Interviewer: The target is a nucleotidyltransferase domain-containing protein from Planctomycetota.

Target sequence: MVSFDKSVLNKCKAAVKEIVPEAEIYLFGSRARGEAQEFSDYDILIIVDQNADLKLSEKILDQIYPIELETEAMISFVVQNRKEWESPLSRAMPFHKNIKREGIRI

Starting nanobody: QVQLQESGGGLVQPGGSLRLSCAASGSISGIKNMGWYRQAPGKQREPVAISKFTGITKYAEPVKGRFTISRDNAQNKVYLQMNSLKPEDTAVYYCWLSEYFRLEKSWGQGTQVTVSS

Folding the sequences together gives this model.
Amino acid sequence: MVSFDKSVLNKCKAAVKEIVPEAEIYLFGSRARGEAQEFSDYDILIIVDQNADLKLSEKILDQIYPIELETEAMISFVVQNRKEWESPLSRAMPFHKNIKREGIRI
Amino acid sequence: QVQLQESGGGLVQPGGSLRLSCAASGSISGIKNMGWYRQAPGKQREPVAISKFTGITKYAEPVKGRFTISRDNAQNKVYLQMNSLKPEDTAVYYCWLSEYFRLEKSWGQGTQVTVSS
């Protein structure tokens, strides 16, 4: 069905929530679809209620980096503001539709 | 915007060696992982090797023990040493990289490797 290590996802969730306790977090991409190949990333969407700027992304990266070292997983993430994510324009975009179809909340 | 340029491909006999090089240039915000994919005629692009930002390297099973990836972070270059080449290694080889905070990989134009007697 899906091809992912729950331990990796739990570590990611804990790391993100340390920075943004109310973050809504999704796994998407090939691992969520059960189509992961060798070298596939864990693709993570992080939805937050604050400005999704570079400073926030850097704080999250600092917490994700040790997980990549420990687990040897490849982890990619993107941070989105909830109001922008839920806007009519965003909801019409292919990326938003893909998350709705295949995303796994973690 | 990142530009990637591969070099070092060519025609070689089975058992021979080639060294591929790839240079990254342009507007680079921060290189994370670099690696090589290949695509044989009529097949999908497949992974060959990756050099992770951690210094860890990984190889696809068909090339383990024969190919070695390395990188020069100061010059933003990645290399693929290909030894004991076989006809099934014939493909266009693509350099790629990922950057922090970007989901999309950047890809080079490819360099042809042909292994034929």

Designer: Every structure and every verdict on binding here comes from prediction, not measurement.

Interviewer: Numbering each chain sequentially, what does F to N at position 101 of the binder do?

Designer: Predicted affinity falls. In the starting design, this CDR3 phenylalanine lies against the target's helical residues L54, S57, E58 and L61, and F77 on a strand. With asparagine, the binder cannot be placed reliably. A small polar amide is probably a poor replacement for a ring covering so much nonpolar surface.

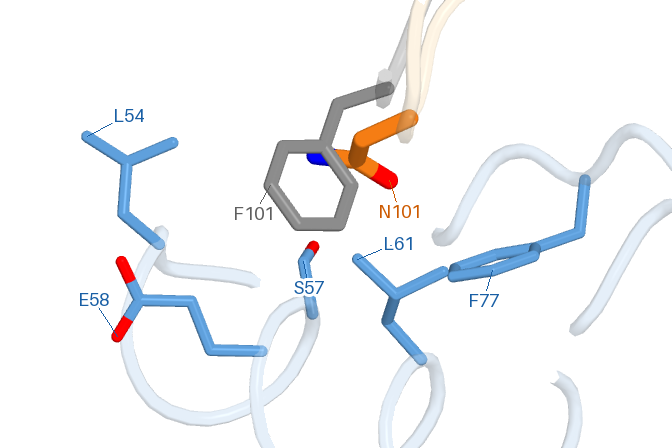
F to N at binder position 101, with the old side chain in gray, the new one in orange and target residues L54, S57, E58, L61 and F77 in blue. These views use one predicted model apiece and draw its polar contacts as dashes; the text counts only contacts that most of the models share.

Interviewer: And next door, Y to G at position 100?

Designer: The modelled interaction gets weaker. The tyrosine rests on the target's L61, and the glycine candidate has no dependable binding position. Losing the side chain may both uncover that leucine and loosen CDR3.

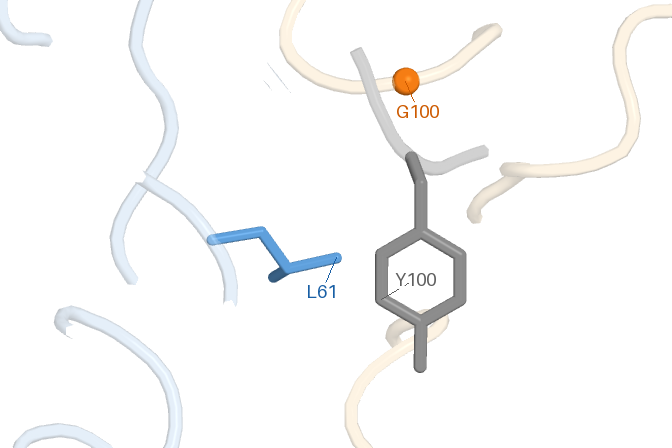
Y to G at binder position 100, beside target L61.

Interviewer: What about L to G at position 103?

Designer: That is predicted to be damaging. This CDR3 leucine sits against the target's loop residue F28 and strand residues S76, F77 and V78. With glycine the arrangement of the complex is uncertain, plausibly because nothing fills this largely hydrophobic site.

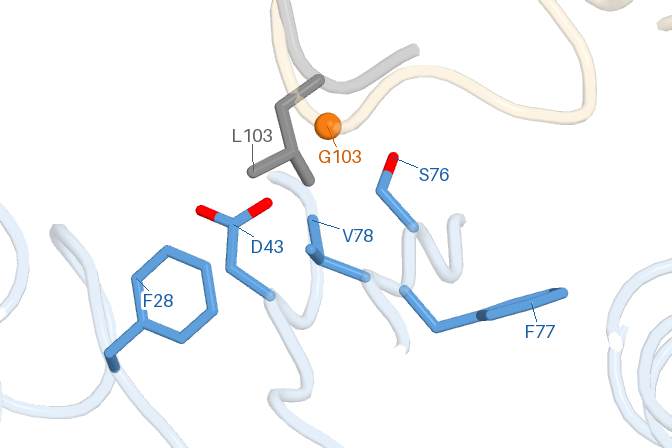
L to G at binder position 103, with target F28, D43, S76, F77 and V78.

Interviewer: And L to W at position 103?

Designer: It is predicted to be tolerated, with no real gain, so the starting design remains the current lead. Tryptophan keeps the target's F28 and V78, gives up S76 and F77, and reaches F95. The site seems to accept hydrophobic bulk in more than one shape.

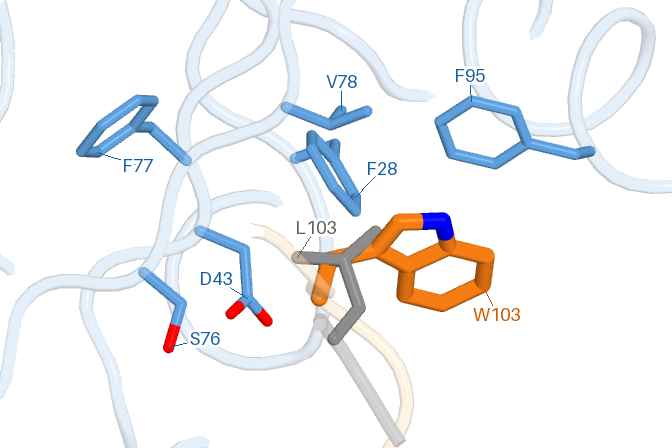
L to W at binder position 103, with target F28, D43, S76, F77, V78 and F95.

Interviewer: In CDR2, how does Y to T at position 59 fare?

Designer: Predicted affinity is about the same. Tyrosine only grazes the target's E38 and F39, and threonine just brushes F39, so the ring was probably contributing little.

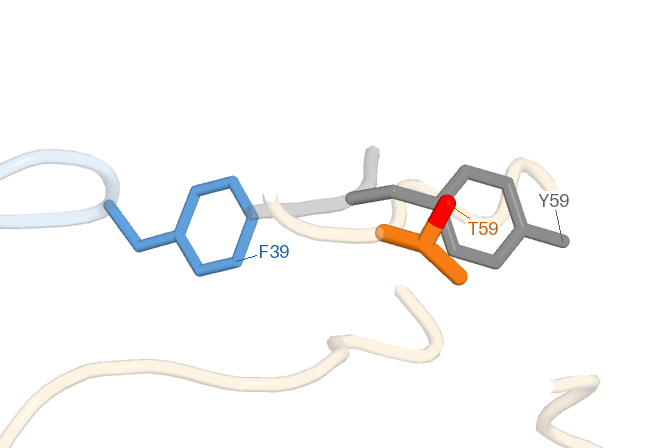
Y to T at binder position 59, near target F39.

Interviewer: What happens with K to Q at position 58?

Designer: The modelled interaction holds steady. Either side chain at this CDR2 position leans on the target's loop residue F39, suggesting that the contact does not need a positive charge.

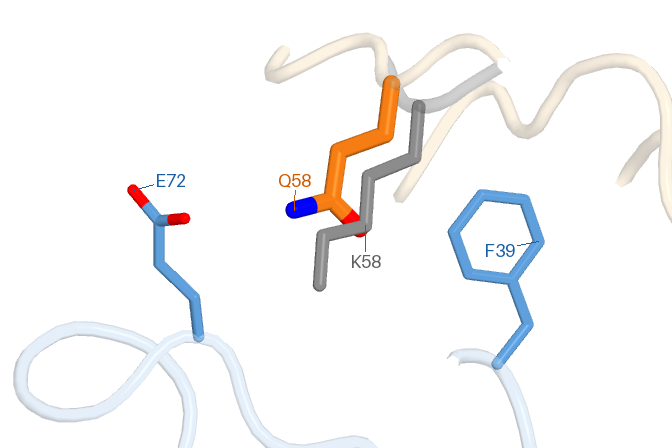
K to Q at binder position 58, with target F39 and E72.

Interviewer: And Y to L at position 59?

Designer: This substitution is predicted to be tolerated. Leucine skims the target's E38 and F39 as tyrosine does, and the missing hydroxyl makes no evident difference.

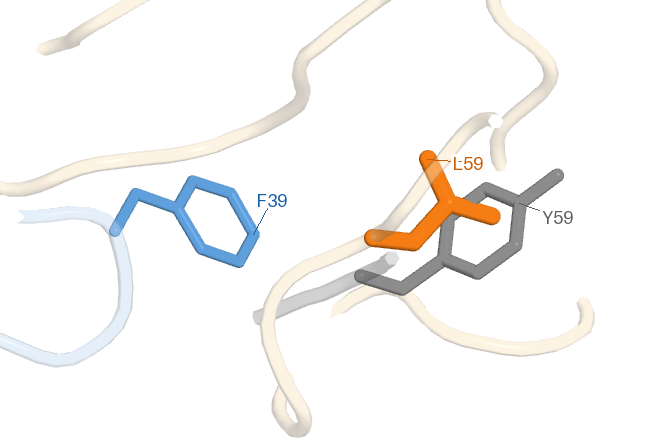
Y to L at binder position 59, near target F39.

Interviewer: What about Y to M at position 59?

Designer: Predicted affinity hardly moves, and the current lead is still the starting design. Methionine also makes only glancing contact with the target's E38 and F39. With aromatic, polar and aliphatic residues faring alike, this position looks peripheral.

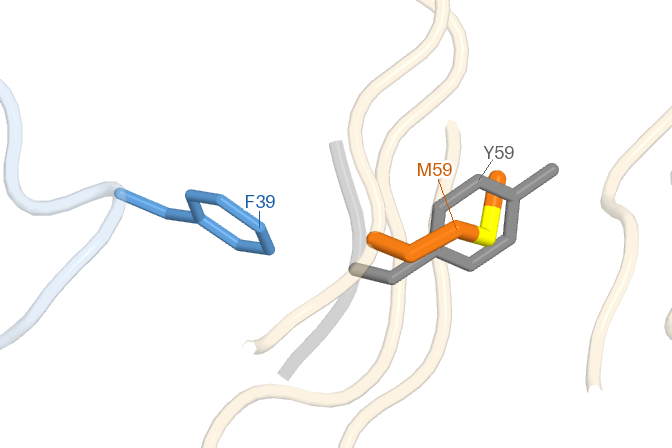
Y to M at binder position 59, near target F39.

Interviewer: The next candidate combines Y to L at position 100 with L to I at position 103. How does it do?

Designer: The modelled interface improves, and this becomes the current lead. The binder's L100 keeps the contact with target L61, while its I103 retains target F28, S76, F77 and V78 and adds D43. Elsewhere, binder K52 gains a hydrogen bond to the backbone of target A73. Both new side chains are hydrophobic and may simply fit more snugly, but they arrive together, so neither can take the credit alone.

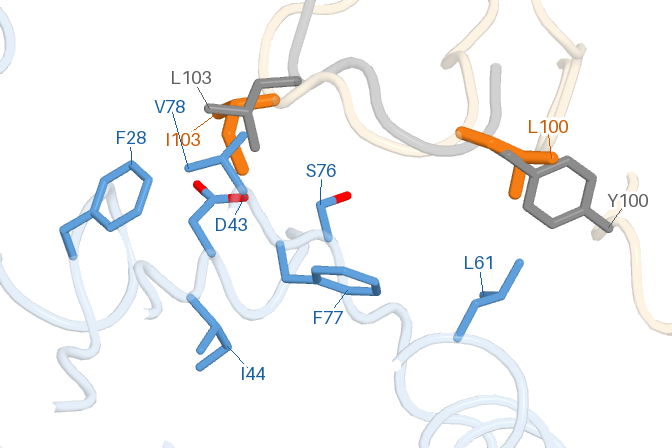
Y to L at binder position 100 and L to I at position 103, with target F28, D43, I44, L61, S76, F77 and V78.

Interviewer: On that background, what does F to Y at position 53 do?

Designer: Predicted affinity rises, and the substitution is carried forward. This CDR2 ring already lies against the target's helical Y65 and E68. Tyrosine preserves those contacts, extends to target L61 and hydrogen-bonds to E68, although binder K52 loses its bond to the target's A73 backbone. The likely benefit is a hydroxyl that can pair with the glutamate while the ring keeps its packing.

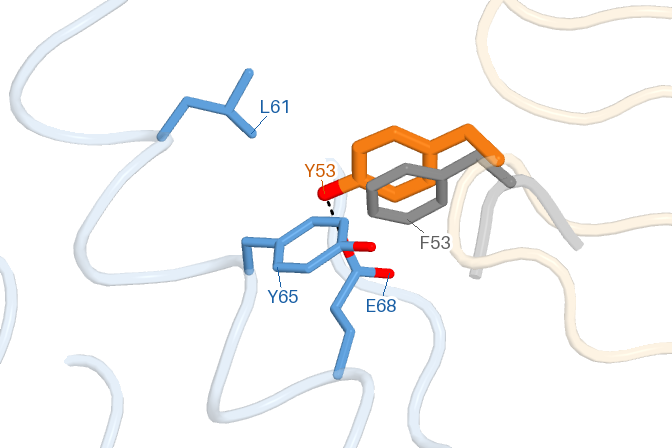
F to Y at binder position 53, with target L61, Y65 and E68.

Interviewer: What about I to A at position 50 together with F to N at position 101?

Designer: The modelled interface deteriorates, so neither is kept. In CDR2, alanine still touches the target's F39 but no longer reaches M74. Asparagine keeps target S57 and hydrogen-bonds to the V79 backbone, but loses L54, E58, L61 and F77. Binder K52 trades its bond to the target's E72 backbone for one to the A73 backbone and a salt bridge with E68, and binder I56 meets target L69. The new contacts apparently cannot repay the lost hydrophobic packing.

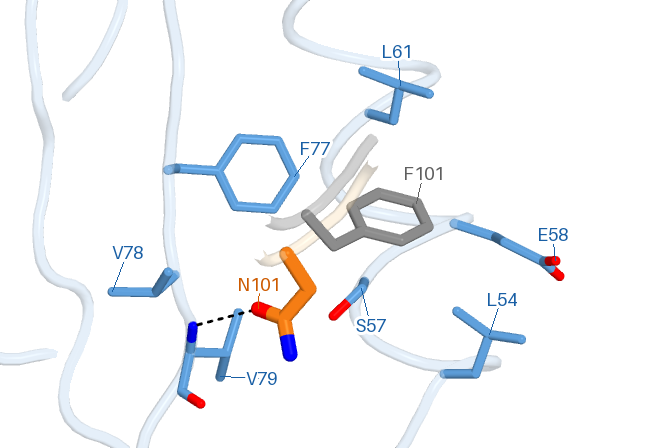
F to N at binder position 101, with target L54, S57, E58, L61, F77, V78 and V79.

Interviewer: And Y to W at position 53 with F to T at position 101?

Designer: Predicted affinity falls sharply. No trustworthy arrangement of the complex emerges, so there are no new contacts to interpret. Tryptophan lacks the hydroxyl suited to target E68, and threonine is probably too small to span the target's patch around L54, L61 and F77. Either or both could be responsible.

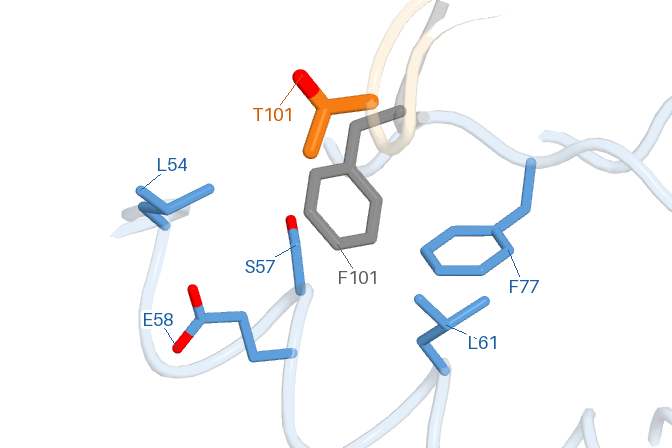
F to T at binder position 101, with target L54, S57, E58, L61 and F77.

Interviewer: How does Y to G at position 53 fare?

Designer: The modelled interaction gets much weaker. Tyrosine's contacts with the target's L61, Y65 and E68 vanish, hydrogen bond included, and glycine makes no lasting contact of its own. Binder I56 picks up target L69, and binder K58 bonds to the target's E72 backbone, but these seem small compensation for the ring.

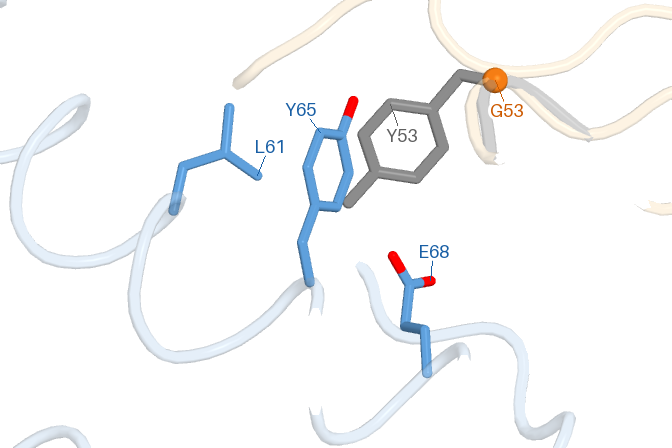
Y to G at binder position 53, with target L61, Y65 and E68.

Interviewer: What about T to D at position 54?

Designer: It is predicted to be severely damaging. In the current lead, this CDR2 threonine nestles against the target's Y65 and L69, whereas aspartate leaves the binder's placement uncertain. A carboxylate may be costly to bury against those residues, especially with the target's acidic E68 nearby.

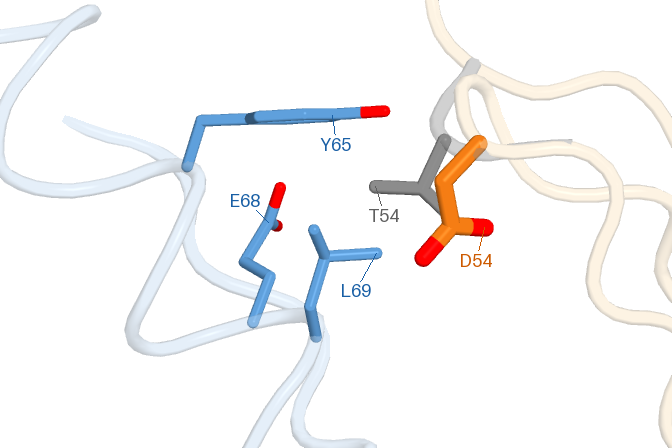
T to D at binder position 54, with target Y65, E68 and L69.

Interviewer: And F to Y at position 101 with I to L at position 103?

Designer: Predicted affinity falls. Tyrosine touches the same target residues as phenylalanine, while leucine loses target D43 and gains F95. These contacts do not clearly explain the result. The hydroxyl might be unwelcome in a mostly nonpolar site, or isoleucine might fit better, but this candidate cannot separate the two.

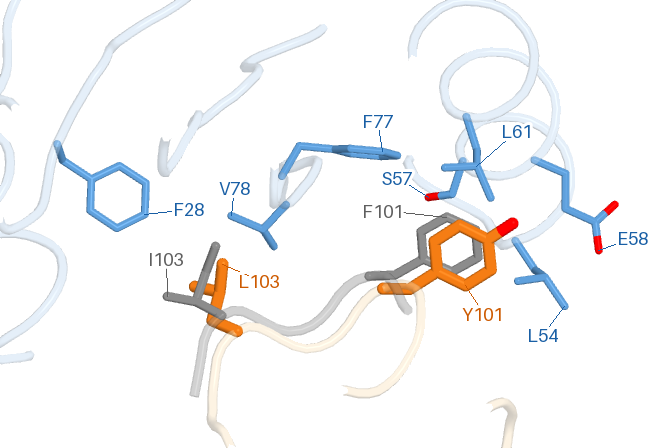
F to Y at binder position 101 and I to L at position 103, with target F28, L54, S57, E58, L61, F77 and V78.

Interviewer: What does Y to V at position 53 do?

Designer: The modelled interface deteriorates greatly, and the current lead stands. Valine touches the target's Y65 and hydrogen-bonds to it through its own backbone, but loses L61 and E68. Hydrophobicity alone seems insufficient without the reach of a ring.

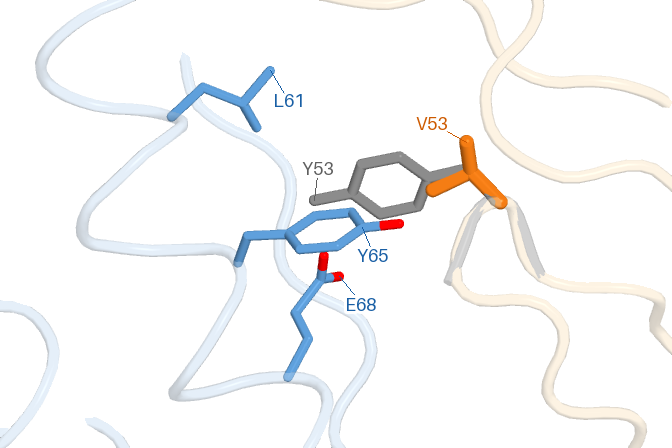
Y to V at binder position 53, with target L61, Y65 and E68.

Interviewer: And K to M at position 52?

Designer: That is predicted to be advantageous, and it joins the current lead. This CDR2 lysine lies against the target's M74 and hydrogen-bonds to the E72 backbone. Methionine gives up the bond and settles against both loop residues. Its neighbours adjust too: binder I56 now touches target L69 and E72, and binder K58 takes over bonding to the E72 backbone. An uncharged, flexible side chain may be easier to bury here, while another lysine satisfies the backbone.

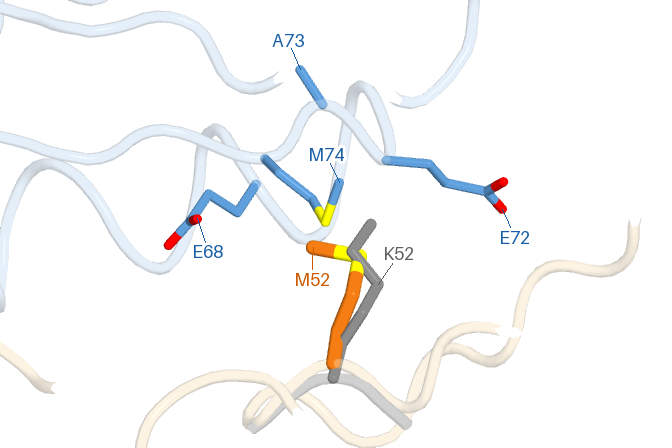
K to M at binder position 52, with target E68, E72, A73 and M74.

Interviewer: What about Y to I at position 53 with L to P at position 100?

Designer: The modelled interaction gets weaker, so both are dropped. Isoleucine retains only the target's Y65, and proline scarcely reaches target L61, though binder T54 gains contact with target E68. Both substitutions withdraw packing from L61, and proline may also constrain CDR3, so the blame cannot be assigned to just one.

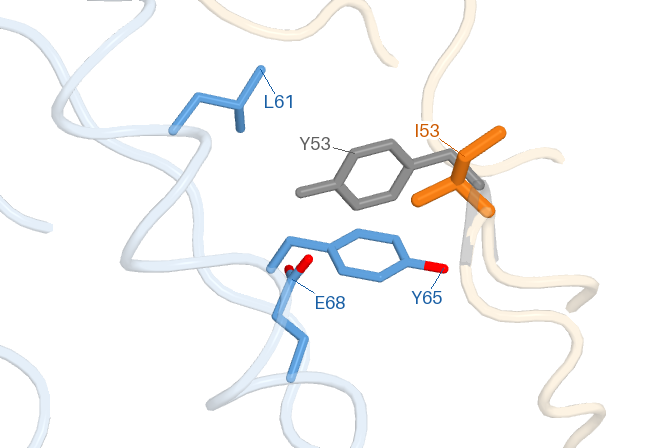
Y to I at binder position 53, with target L61, Y65 and E68.

Interviewer: How does I to V at position 50 fare?

Designer: Predicted affinity is essentially unchanged, and the current lead keeps isoleucine. Valine still reaches the target's F39 and M74, although binder K58 no longer lies against target E72. A slightly shorter branched side chain appears sufficient.

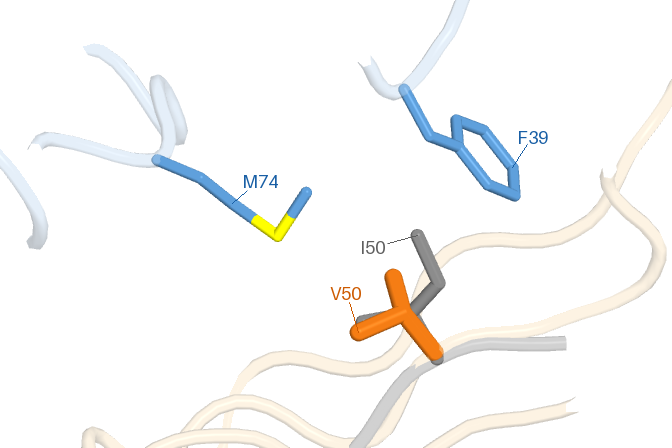
I to V at binder position 50, with target F39 and M74.

Interviewer: Which design is best overall?

Designer: The one carrying K to M at position 52, F to Y at position 53, Y to L at position 100 and L to I at position 103. Its modelled interaction is far stronger than the starting design's, and its interface is predicted with confidence.

Final sequence: QVQLQESGGGLVQPGGSLRLSCAASGSISGIKNMGWYRQAPGKQREPVAISMYTGITKYAEPVKGRFTISRDNAQNKVYLQMNSLKPEDTAVYYCWLSELFRIEKSWGQGTQVTVSS

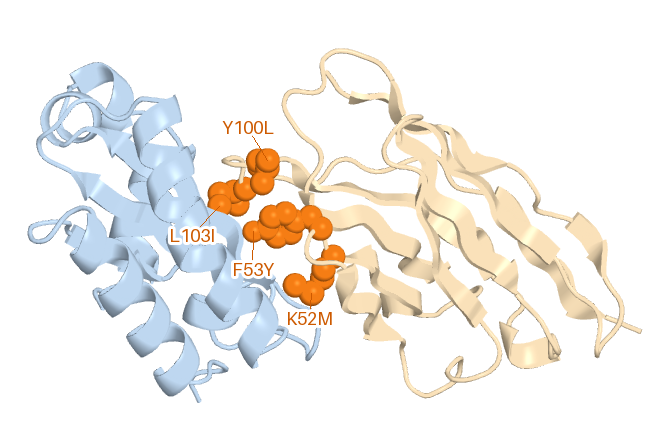
The whole final complex, with the target in pale blue, the binder in pale orange and the side chains that differ from the start as orange spheres.

Interviewer: So what does this target want from a binder?

Designer: The predictions favor a hydrophobic CDR3. That means phenylalanine at binder position 101 for the target's patch around L54, L61 and F77, a residue such as leucine at 100 to cover target L61, and nonpolar bulk such as isoleucine at 103 against target F28 and the strand from S76 to V78.

In CDR2, they favor tyrosine at 53, which combines packing on the target's helix with a hydrogen bond to E68. Methionine at 52 suits target E72 and M74, isoleucine or valine at 50 bridges target F39 and M74, and threonine at 54 fits beside target Y65 and L69. The final model also has salt bridges from binder K32 to target E68 and from binder K105 to target D41, though no candidate tests them.

Binder position 59 looks permissive, and 58 accepts glutamine in the starting design, before its lysine bonds to target E72. The predictions argue against glycine at binder positions 53, 100 or 103, small polar residues at 101, aliphatic replacements for the ring at 53, and aspartate at 54.